Nanobody variants against a TusE/DsrC/DsvC family sulfur relay protein

The starting design was a 120-residue nanobody against this protein from a Hyphomicrobiales bacterium. Every structure and binding effect reported here was predicted by computation, not measured.

Target: MHDILHPSQTGQNNEFPNAPVGWTTTEAQEKALAFGIKLGEDHWELVKVLQGCYAEDQNPPVRRLCDALAAVFKPRGGRKYLQQLFPGGPVTQGCAIAGLEPPAGTTNGSVGSVQ

Starting nanobody: EVQLVESGGGLVQAGGSLRLSCAASGFTVSDYDIYWYRQAPGKEREWVAAIGDDDLTDYADSVKGRFTISRDNSKNTVYLQMNSLKPEDTAVYYCNVLILLSGTRLKTYWGQGTQVTVSS

Structure prediction before any mutation:
């Protein structure tokens, strides 16, 4: 979002076209701070990917979210890089920051489906 | 135009084998991660297997050791070899690819599916 502080910042909803109703970047930054994460450009891209997945399917399986993130971030280091961005799991922490309900199966930590 | 066409399904006795094919057009299968999913009547669609553009493979626990995903790049086709089939494997099987359209926008492409029925 540091690039979102660019001169055209009046279009914040246009930057996050699939954001949930009432979600704000301030709320996202507050939640990220609670995780010990300072949001950068790649974190915001991850948020957009997750919000887009939920716009296509209101109840996406966790595997779908992991695959979508892997597809977008593959040139940047894939799953290893995603773990660096979100040490507590890119899907779990990303959904929380993006204002999304966690996907089915993320409540069972024994499956390892939480990324 | 991206298309995925599954074939090779049918009726088979428990313990039998089938090989499913996913013929792709509009993209090169070796450039993407390709997935098999299945959906049994009254159940949610579940992931079965994946093959990455790095040729690494992965499987759901319920099929590991019995199913093998592979790719023939000369035919632009992905396969699912299913051995030791059980009645619980009865489902419509789909192949799937995620393609990045622009920025962070992904498009999901599914085939029409092929029915696999395993009789006891």
């Amino acid at each position: 979002m540091h690039d979102i502080l660019h001169p055209s910042q009046t279009g914040q909803n246009n930057e996050f076209p699939n954001a949930p109703v009432g979600w704000t970047t301030t709320e996202a930054q507050e939640k990220a701070l609670a995780f010990g994460i300072k949001l950068g450009e790649d974190h915001w891209e991850l948020v957009k990917v997750l919000q887009g997945c939920y716009a296509e399917d209101q109840n996406p399986p966790v595997r779908r979210l992991c695959d979508a993130l892997a597809a977008v971030f593959k040139p940047r280091g894939g799953r290893k890089y995603l773990q660096q961005l979100f040490p507590g799991g890119p899907v779990t922490q990303g959904c929380a920051i993006a204002g999304l309900e966690p996907p089915a199966g993320t409540t069972n930590g024994s499956v390892g489906s939480v990324q | 135009e991206v298309q995925l066409v599954e074939s090779g399904g049918g009726l088979v006795q428990a313990g039998g084998s089938l090989r499913l094919s996913c013929a792709a057009s509009g993209f090169t299968v070796s450039d993407y991660d390709i997935y098999w999913y299945r959906q049994a009547p009254g159940k949610e669609r579940e992931w079965v297997a994946a093959i990455g553009d790095d040729d690494l493979t992965d499987y759901a626990d319920s099929v590991k050791g019995r199913f093998t995903i592979s790719r023939d790049n000369s035919k632009n086709t992905v396969y699912l070899q299913m051995n030791s089939l059980k009645p619980e494997d009865t489902a419509v099987y789909y192949c799937n690819v995620l393609i990045l359209l622009s920025g962070t926008r992904l498009k999901t492409y599914w085939g029409q599916g092929t029915q696999v029925t395993v009789s006891s």

Numbering runs sequentially along each chain, not by an antibody scheme. The nanobody's D33 (CDR1) and D53 (CDR2) formed salt bridges with target K74, and its D58 formed one with target R63. Its Y35 rested on target D67 and its framework W47 on target R63. From CDR3, N96 hydrogen-bonded to target R64, while L98, T104 and L106 lay against a largely helical surface. Mutated positions below are always the nanobody's, and the residues they touch are the target's.

Variant 1. The mutations were Y to R at position 35, which lay against D67, and L to G at position 106, which covered A68 and V72. The calculation disfavored the pair. No reliable pose emerged. Arginine might have been repelled by nearby R63 and R64, and glycine left no side chain to cover the nonpolar patch.

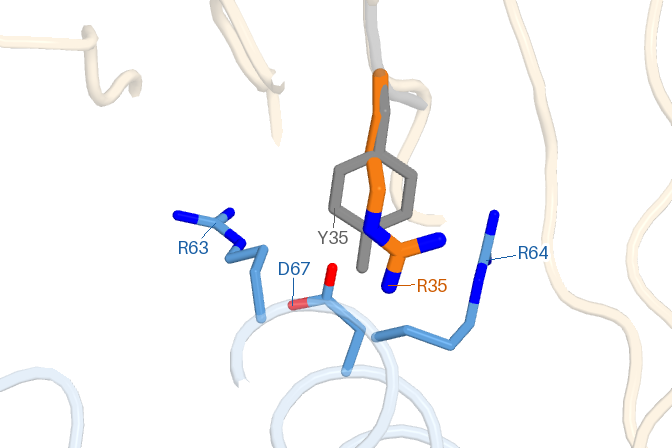
Y to R at position 35, overlaid on the earlier pose near target R63, R64 and D67, with the old side chain gray, the new one orange and target residues blue. Throughout, dashed lines are the polar contacts of just the one model drawn; the text goes by what most predictions agree on, which may be fewer bonds.

Variant 2. This combined Y to W at position 35, D to L at 53, D to I at 58 and N to Q at 96. The old residues touched D67, K74, R63 and R64, respectively. Binding was predicted to weaken, and the pose was uncertain. Removing two salt-bridging aspartates was a plausible cause.

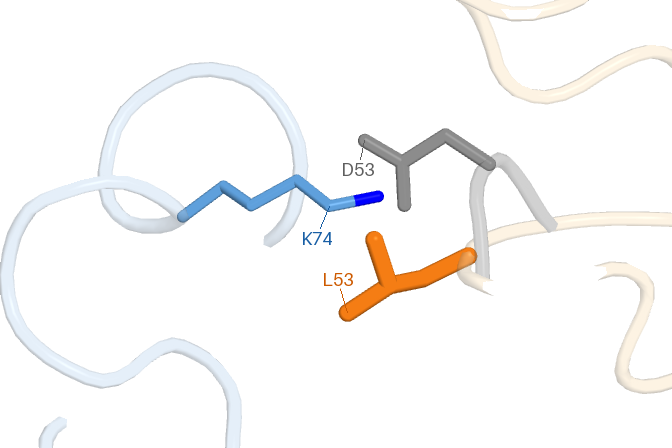
D to L at position 53, overlaid on the earlier pose beside target K74.

Variant 3. Y to R at position 35 (on D67) came with D to Y at 53 (paired with K74), N to Q at 96 (bonded to R64) and T to Y at 108 (grazing E56 and R64). The set was disfavored by the calculation. Without a dependable pose, the lost charge pair and the added bulk could not be told apart as causes.

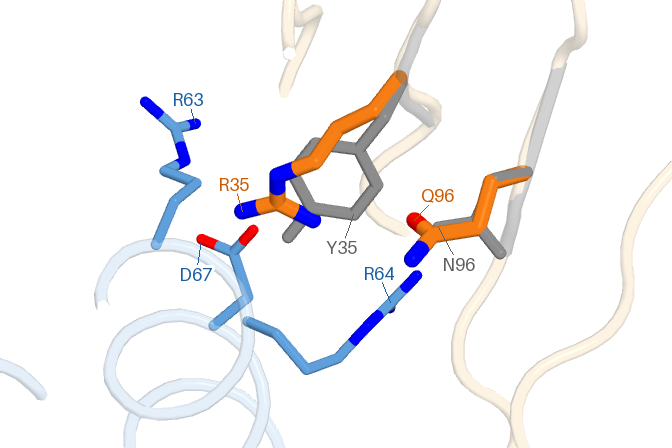
Y to R at position 35 and N to Q at 96, overlaid on the earlier pose near target R63, R64 and D67.

Variant 4. Y to H at position 35 and N to Y at 96 altered the residues facing D67 and R64. These mutations were predicted to weaken binding. The nanobody found no convincing placement, perhaps because tyrosine crowded the space where asparagine had bonded to R64.

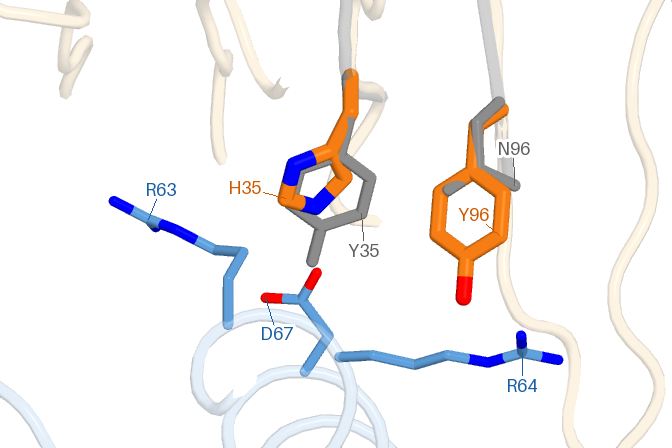
Y to H at position 35 and N to Y at 96, with target R63, R64 and D67.

Variant 5. The mutations were Y to F at position 35 (on D67), D to E at 53 (paired with K74), T to V at 104 (on E45 and V49) and L to N at 106 (on A68 and V72). The calculation disfavored them and gave no trustworthy pose. Three were fairly conservative, so suspicion fell on the polar asparagine facing nonpolar side chains.

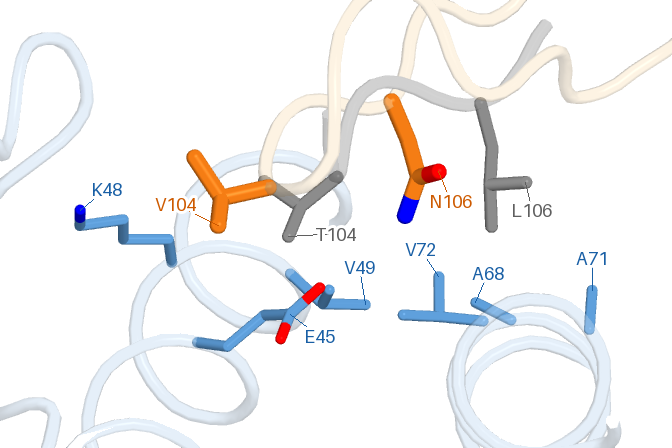
T to V at position 104 and L to N at 106, near target E45, V49, A68 and V72.

Variant 6. G to Y at position 52, which had no lasting contact, joined L to M at 98 (on R64, D67 and A68) and L to I at 100 (grazing V72). The calculation favored this variant, making it the current lead. Y52 hydrogen-bonded to R63, M98 lay on D67 and A68, and I100 brushed A71 and V72. The new tyrosine contact may have helped offset the loss of N96's bond to R64.

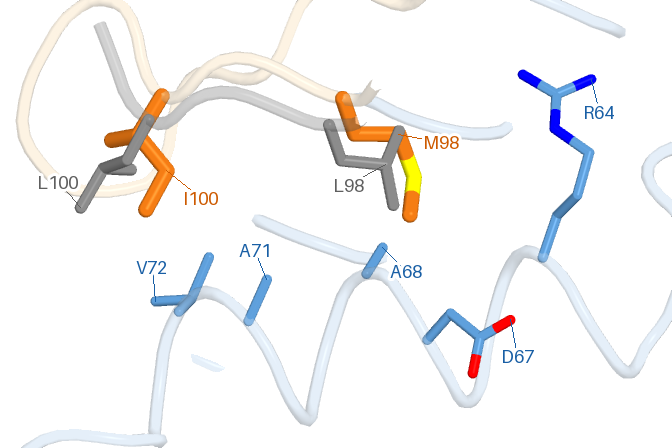
L to M at position 98 and L to I at 100, with target R64, D67, A68, A71 and V72.

Variant 7. Y to W at position 52 and D to N at 58 replaced two partners of R63. With them came D to L at 53 (paired with K74) and L to Y at 106 (on A68 and V72). Binding was predicted to weaken sharply, with no credible pose. Two salt bridges had again been removed together, a likely contributor.

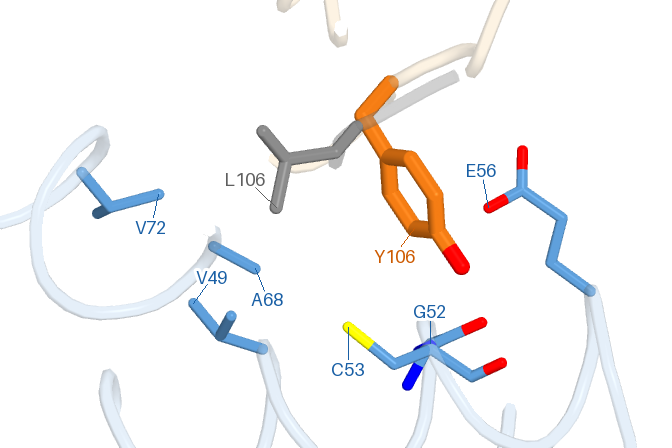
L to Y at position 106, overlaid on the earlier pose near target V49, E56, A68 and V72.

Variant 8. This carried D to Q at position 53 (paired with K74), I to V at 100 (brushing A71 and V72), L to V at 106 (on A68 and V72) and T to K at 108 (by now hydrogen-bonded to E56 and R64). It was strongly disfavored by the calculation, and its placement was unresolved. The shorter valines may have covered less surface, and lysine could not reproduce the threonine's short-range hydroxyl bonds.

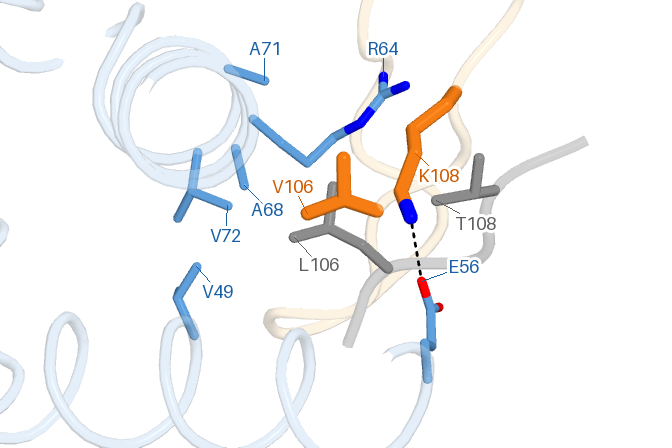
L to V at position 106 and T to K at 108, near target E56, R64, A68 and V72.

Variant 9. Y to P at position 52 replaced a hydrogen-bond partner of R63, and L to R at 106 replaced the cover over A68 and V72. The pair was predicted to weaken binding greatly. No reliable pose was found. Proline may have distorted CDR2, and arginine probably suited the nonpolar patch poorly.

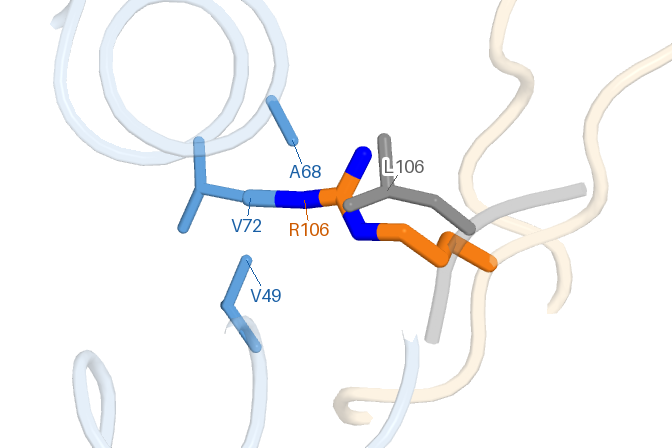
L to R at position 106, with target V49, A68 and V72.

Variant 10. The mutations were D to T at position 33, which paired with K74, and Y to W at 35, which lay on D67. They were predicted to strengthen binding, and this became the current lead. The pose shifted: T33 hydrogen-bonded to D67, and W35 spread across R63, R64 and D67. Framework Y37 bonded to D57, and W47 moved from R63 to P61. Y52 lost its hydrogen bond and D53 its salt bridge, so the broader aromatic contact and new bonds apparently outweighed the pairing with K74.

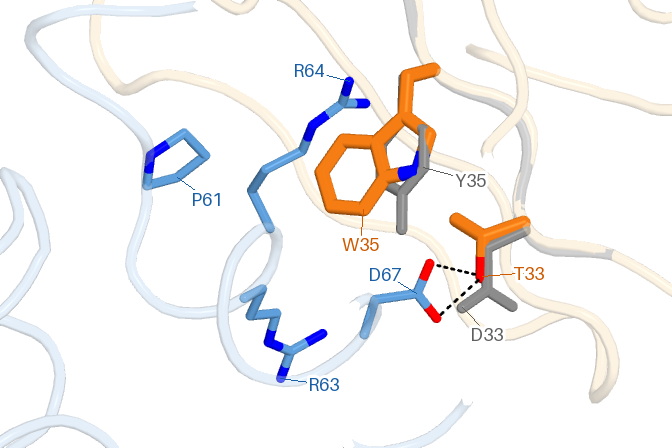
Y to W at position 35 and D to T at 33, with the old binder overlaid on the new pose near target P61, R63, R64 and D67.

Variant 11. L to E at position 56, which had no stable contact, accompanied T to S at 108, which bonded to and rested on target E56. Favored by the calculation, the pair entered the current lead. The nanobody's new E56 grazed R63, a complementary charge. S108 kept the bond to target E56 and framework W110 added another, possibly because serine left more room. W35 lost contact with R63, and M98 with D67.

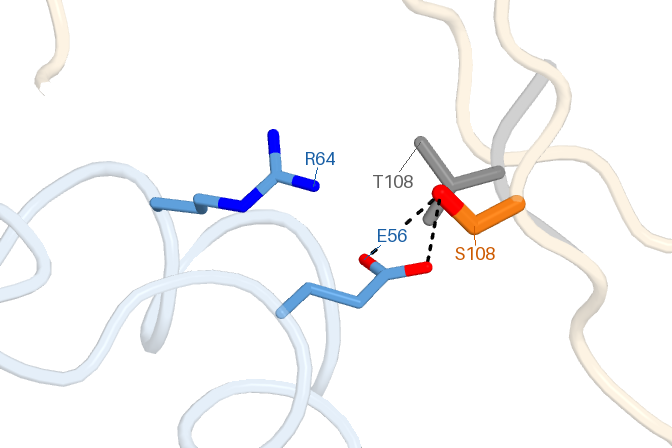
T to S at position 108, with target E56 and R64.

Variant 12. T to I at position 33 (bonded to D67) came with Y to L at 52 (on R63) and L to N at 106 (on A68 and V72). The calculation heavily disfavored the combination and settled on no pose. Isoleucine had no hydroxyl to offer D67, and asparagine again set a polar group against nonpolar surface; either could have mattered.

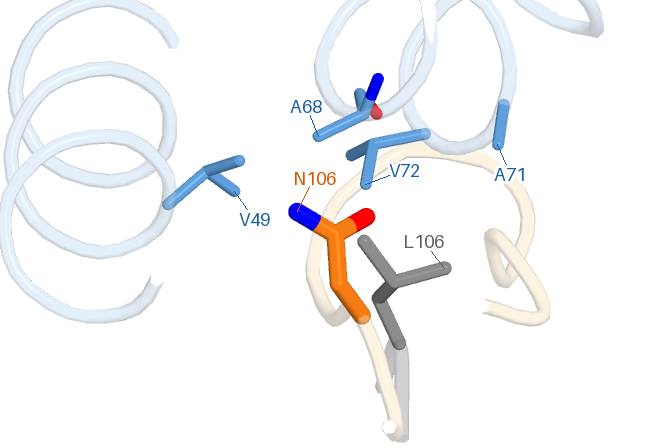
L to N at position 106, overlaid on the earlier pose near target V49, A68, A71 and V72.

Variant 13. W to Q at position 35 and Y to W at 52 changed the rings lying on R64 and D67 and on R63, respectively. A large weakening of binding was predicted, and the pose was uncertain. Glutamine probably could not replace the broad face of tryptophan.

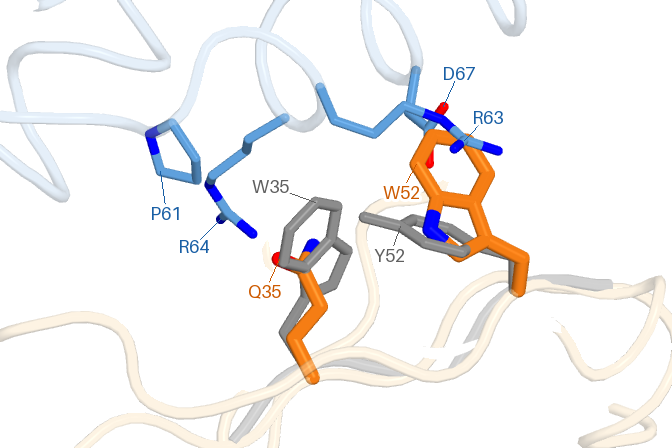
W to Q at position 35 and Y to W at 52, overlaid on the earlier pose near target R63, R64 and D67.

Variant 14. W to Y at position 35 (on R64 and D67) and Y to G at 52 (on R63) restored two starting residues, alongside S to E at 108 (bonded to target E56). This was strongly disfavored by the calculation, with no dependable placement. Reduced aromatic contact and repulsion between two glutamates were both plausible reasons.

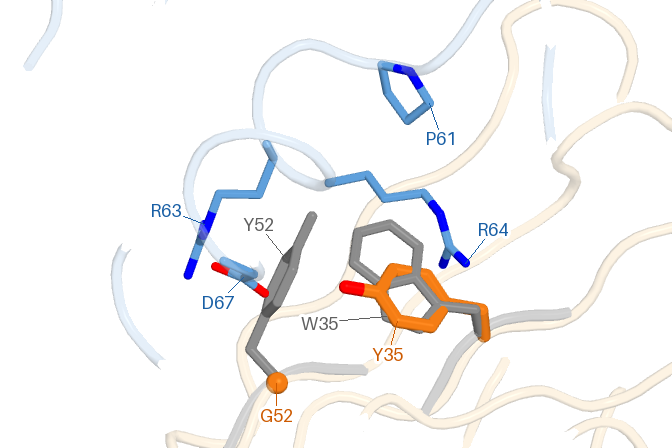
W to Y at position 35 and Y to G at 52, overlaid on the earlier pose near target R63, R64 and D67.

Variant 15. The mutations were Y to W at position 52, which lay on R63, and S to T at 108, which bonded to target E56. Together they were predicted to weaken binding. W52 lay on R63 and bonded to D67, T108 kept the bond to target E56, and W35 and M98 regained their lost contacts. However, Y37 lost a hydrogen bond to R64 and W110 its bond to target E56, suggesting that these framework bonds were worth more than the added packing.

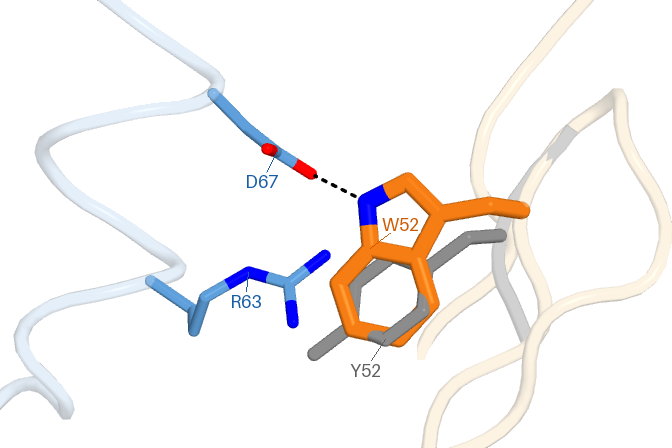
Y to W at position 52, with target R63 and D67.

Variant 16. This combined D to S at position 53, L to R at 101, S to P at 102 and T to Q at 104. Of the old residues, only T104 touched the target, lightly, at E45. The calculation favored the set, which became the current lead. None of the new residues made a persistent contact, so the contacts did not explain the gain.

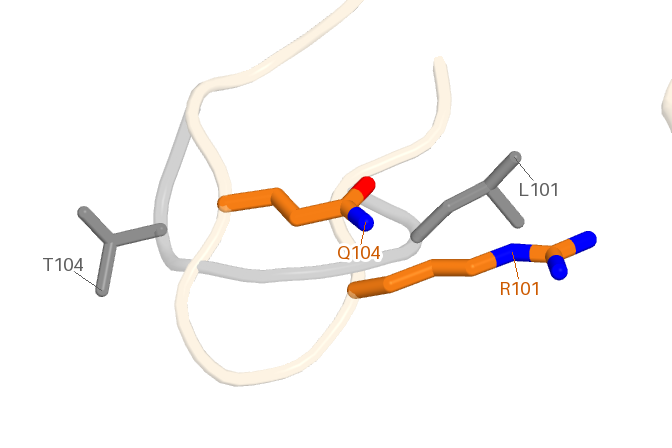
T to Q at position 104 and L to R at 101, with no target residue close enough to draw.

Variant 17. L to K at position 106 (on A68 and V72) was paired with S to P at 108 (bonded to target E56). Binding was predicted to weaken markedly, and no convincing pose remained. Lysine brought charge to the nonpolar patch and proline removed the hydroxyl, so both probably cost something.

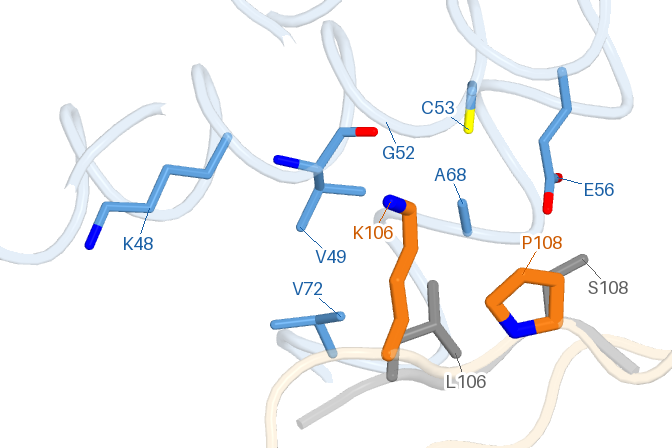
L to K at position 106 and S to P at 108, overlaid on the earlier pose near target V49, E56, A68 and V72.

The best design was variant 16, which also carried the mutations of variants 6, 10 and 11. It was predicted to bind far more strongly than the start, with a confidently modelled interface.

Final nanobody: EVQLVESGGGLVQAGGSLRLSCAASGFTVSDYTIWWYRQAPGKEREWVAAIYSDDETDYADSVKGRFTISRDNSKNTVYLQMNSLKPEDTAVYYCNVMIIRPGQRLKSYWGQGTQVTVSS

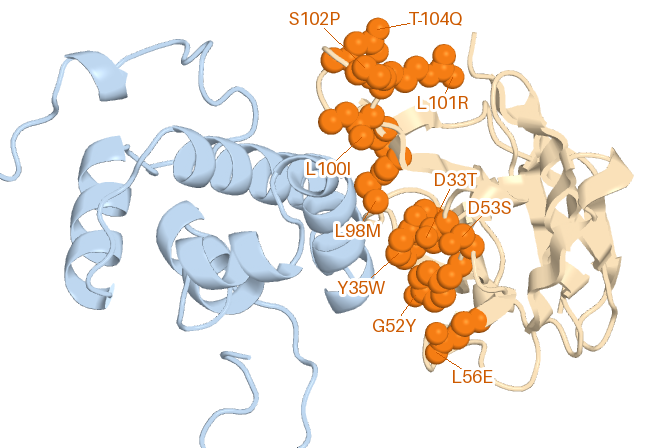
The final complex, with the target pale blue, the nanobody pale orange and side chains that differ from the start as orange spheres.

Around target R63, R64 and D67, the predictions favored aromatic faces with polar partners beside them. The nanobody's W35 covered R64 and D67, and its Y52 lay on R63. Its T33 bonded to D67, its Y37 and N96 bonded to R64, and its E56 formed a salt bridge with R63. Target A68, A71 and V72 suited the nonpolar M98, I100 and L106. Target E56 suited hydrogen-bond donors, the small S108 and framework W110. Framework Y37, E44 and W47 met the target loop at D57, Q58 and P61, whereas pairing with target K74 became dispensable once the pose shifted.

The predictions argued against replacing L106, shrinking W35, or putting a charged, bulky or proline residue at position 108. No mutation was tested alone, so these preferences remained inferences from combinations.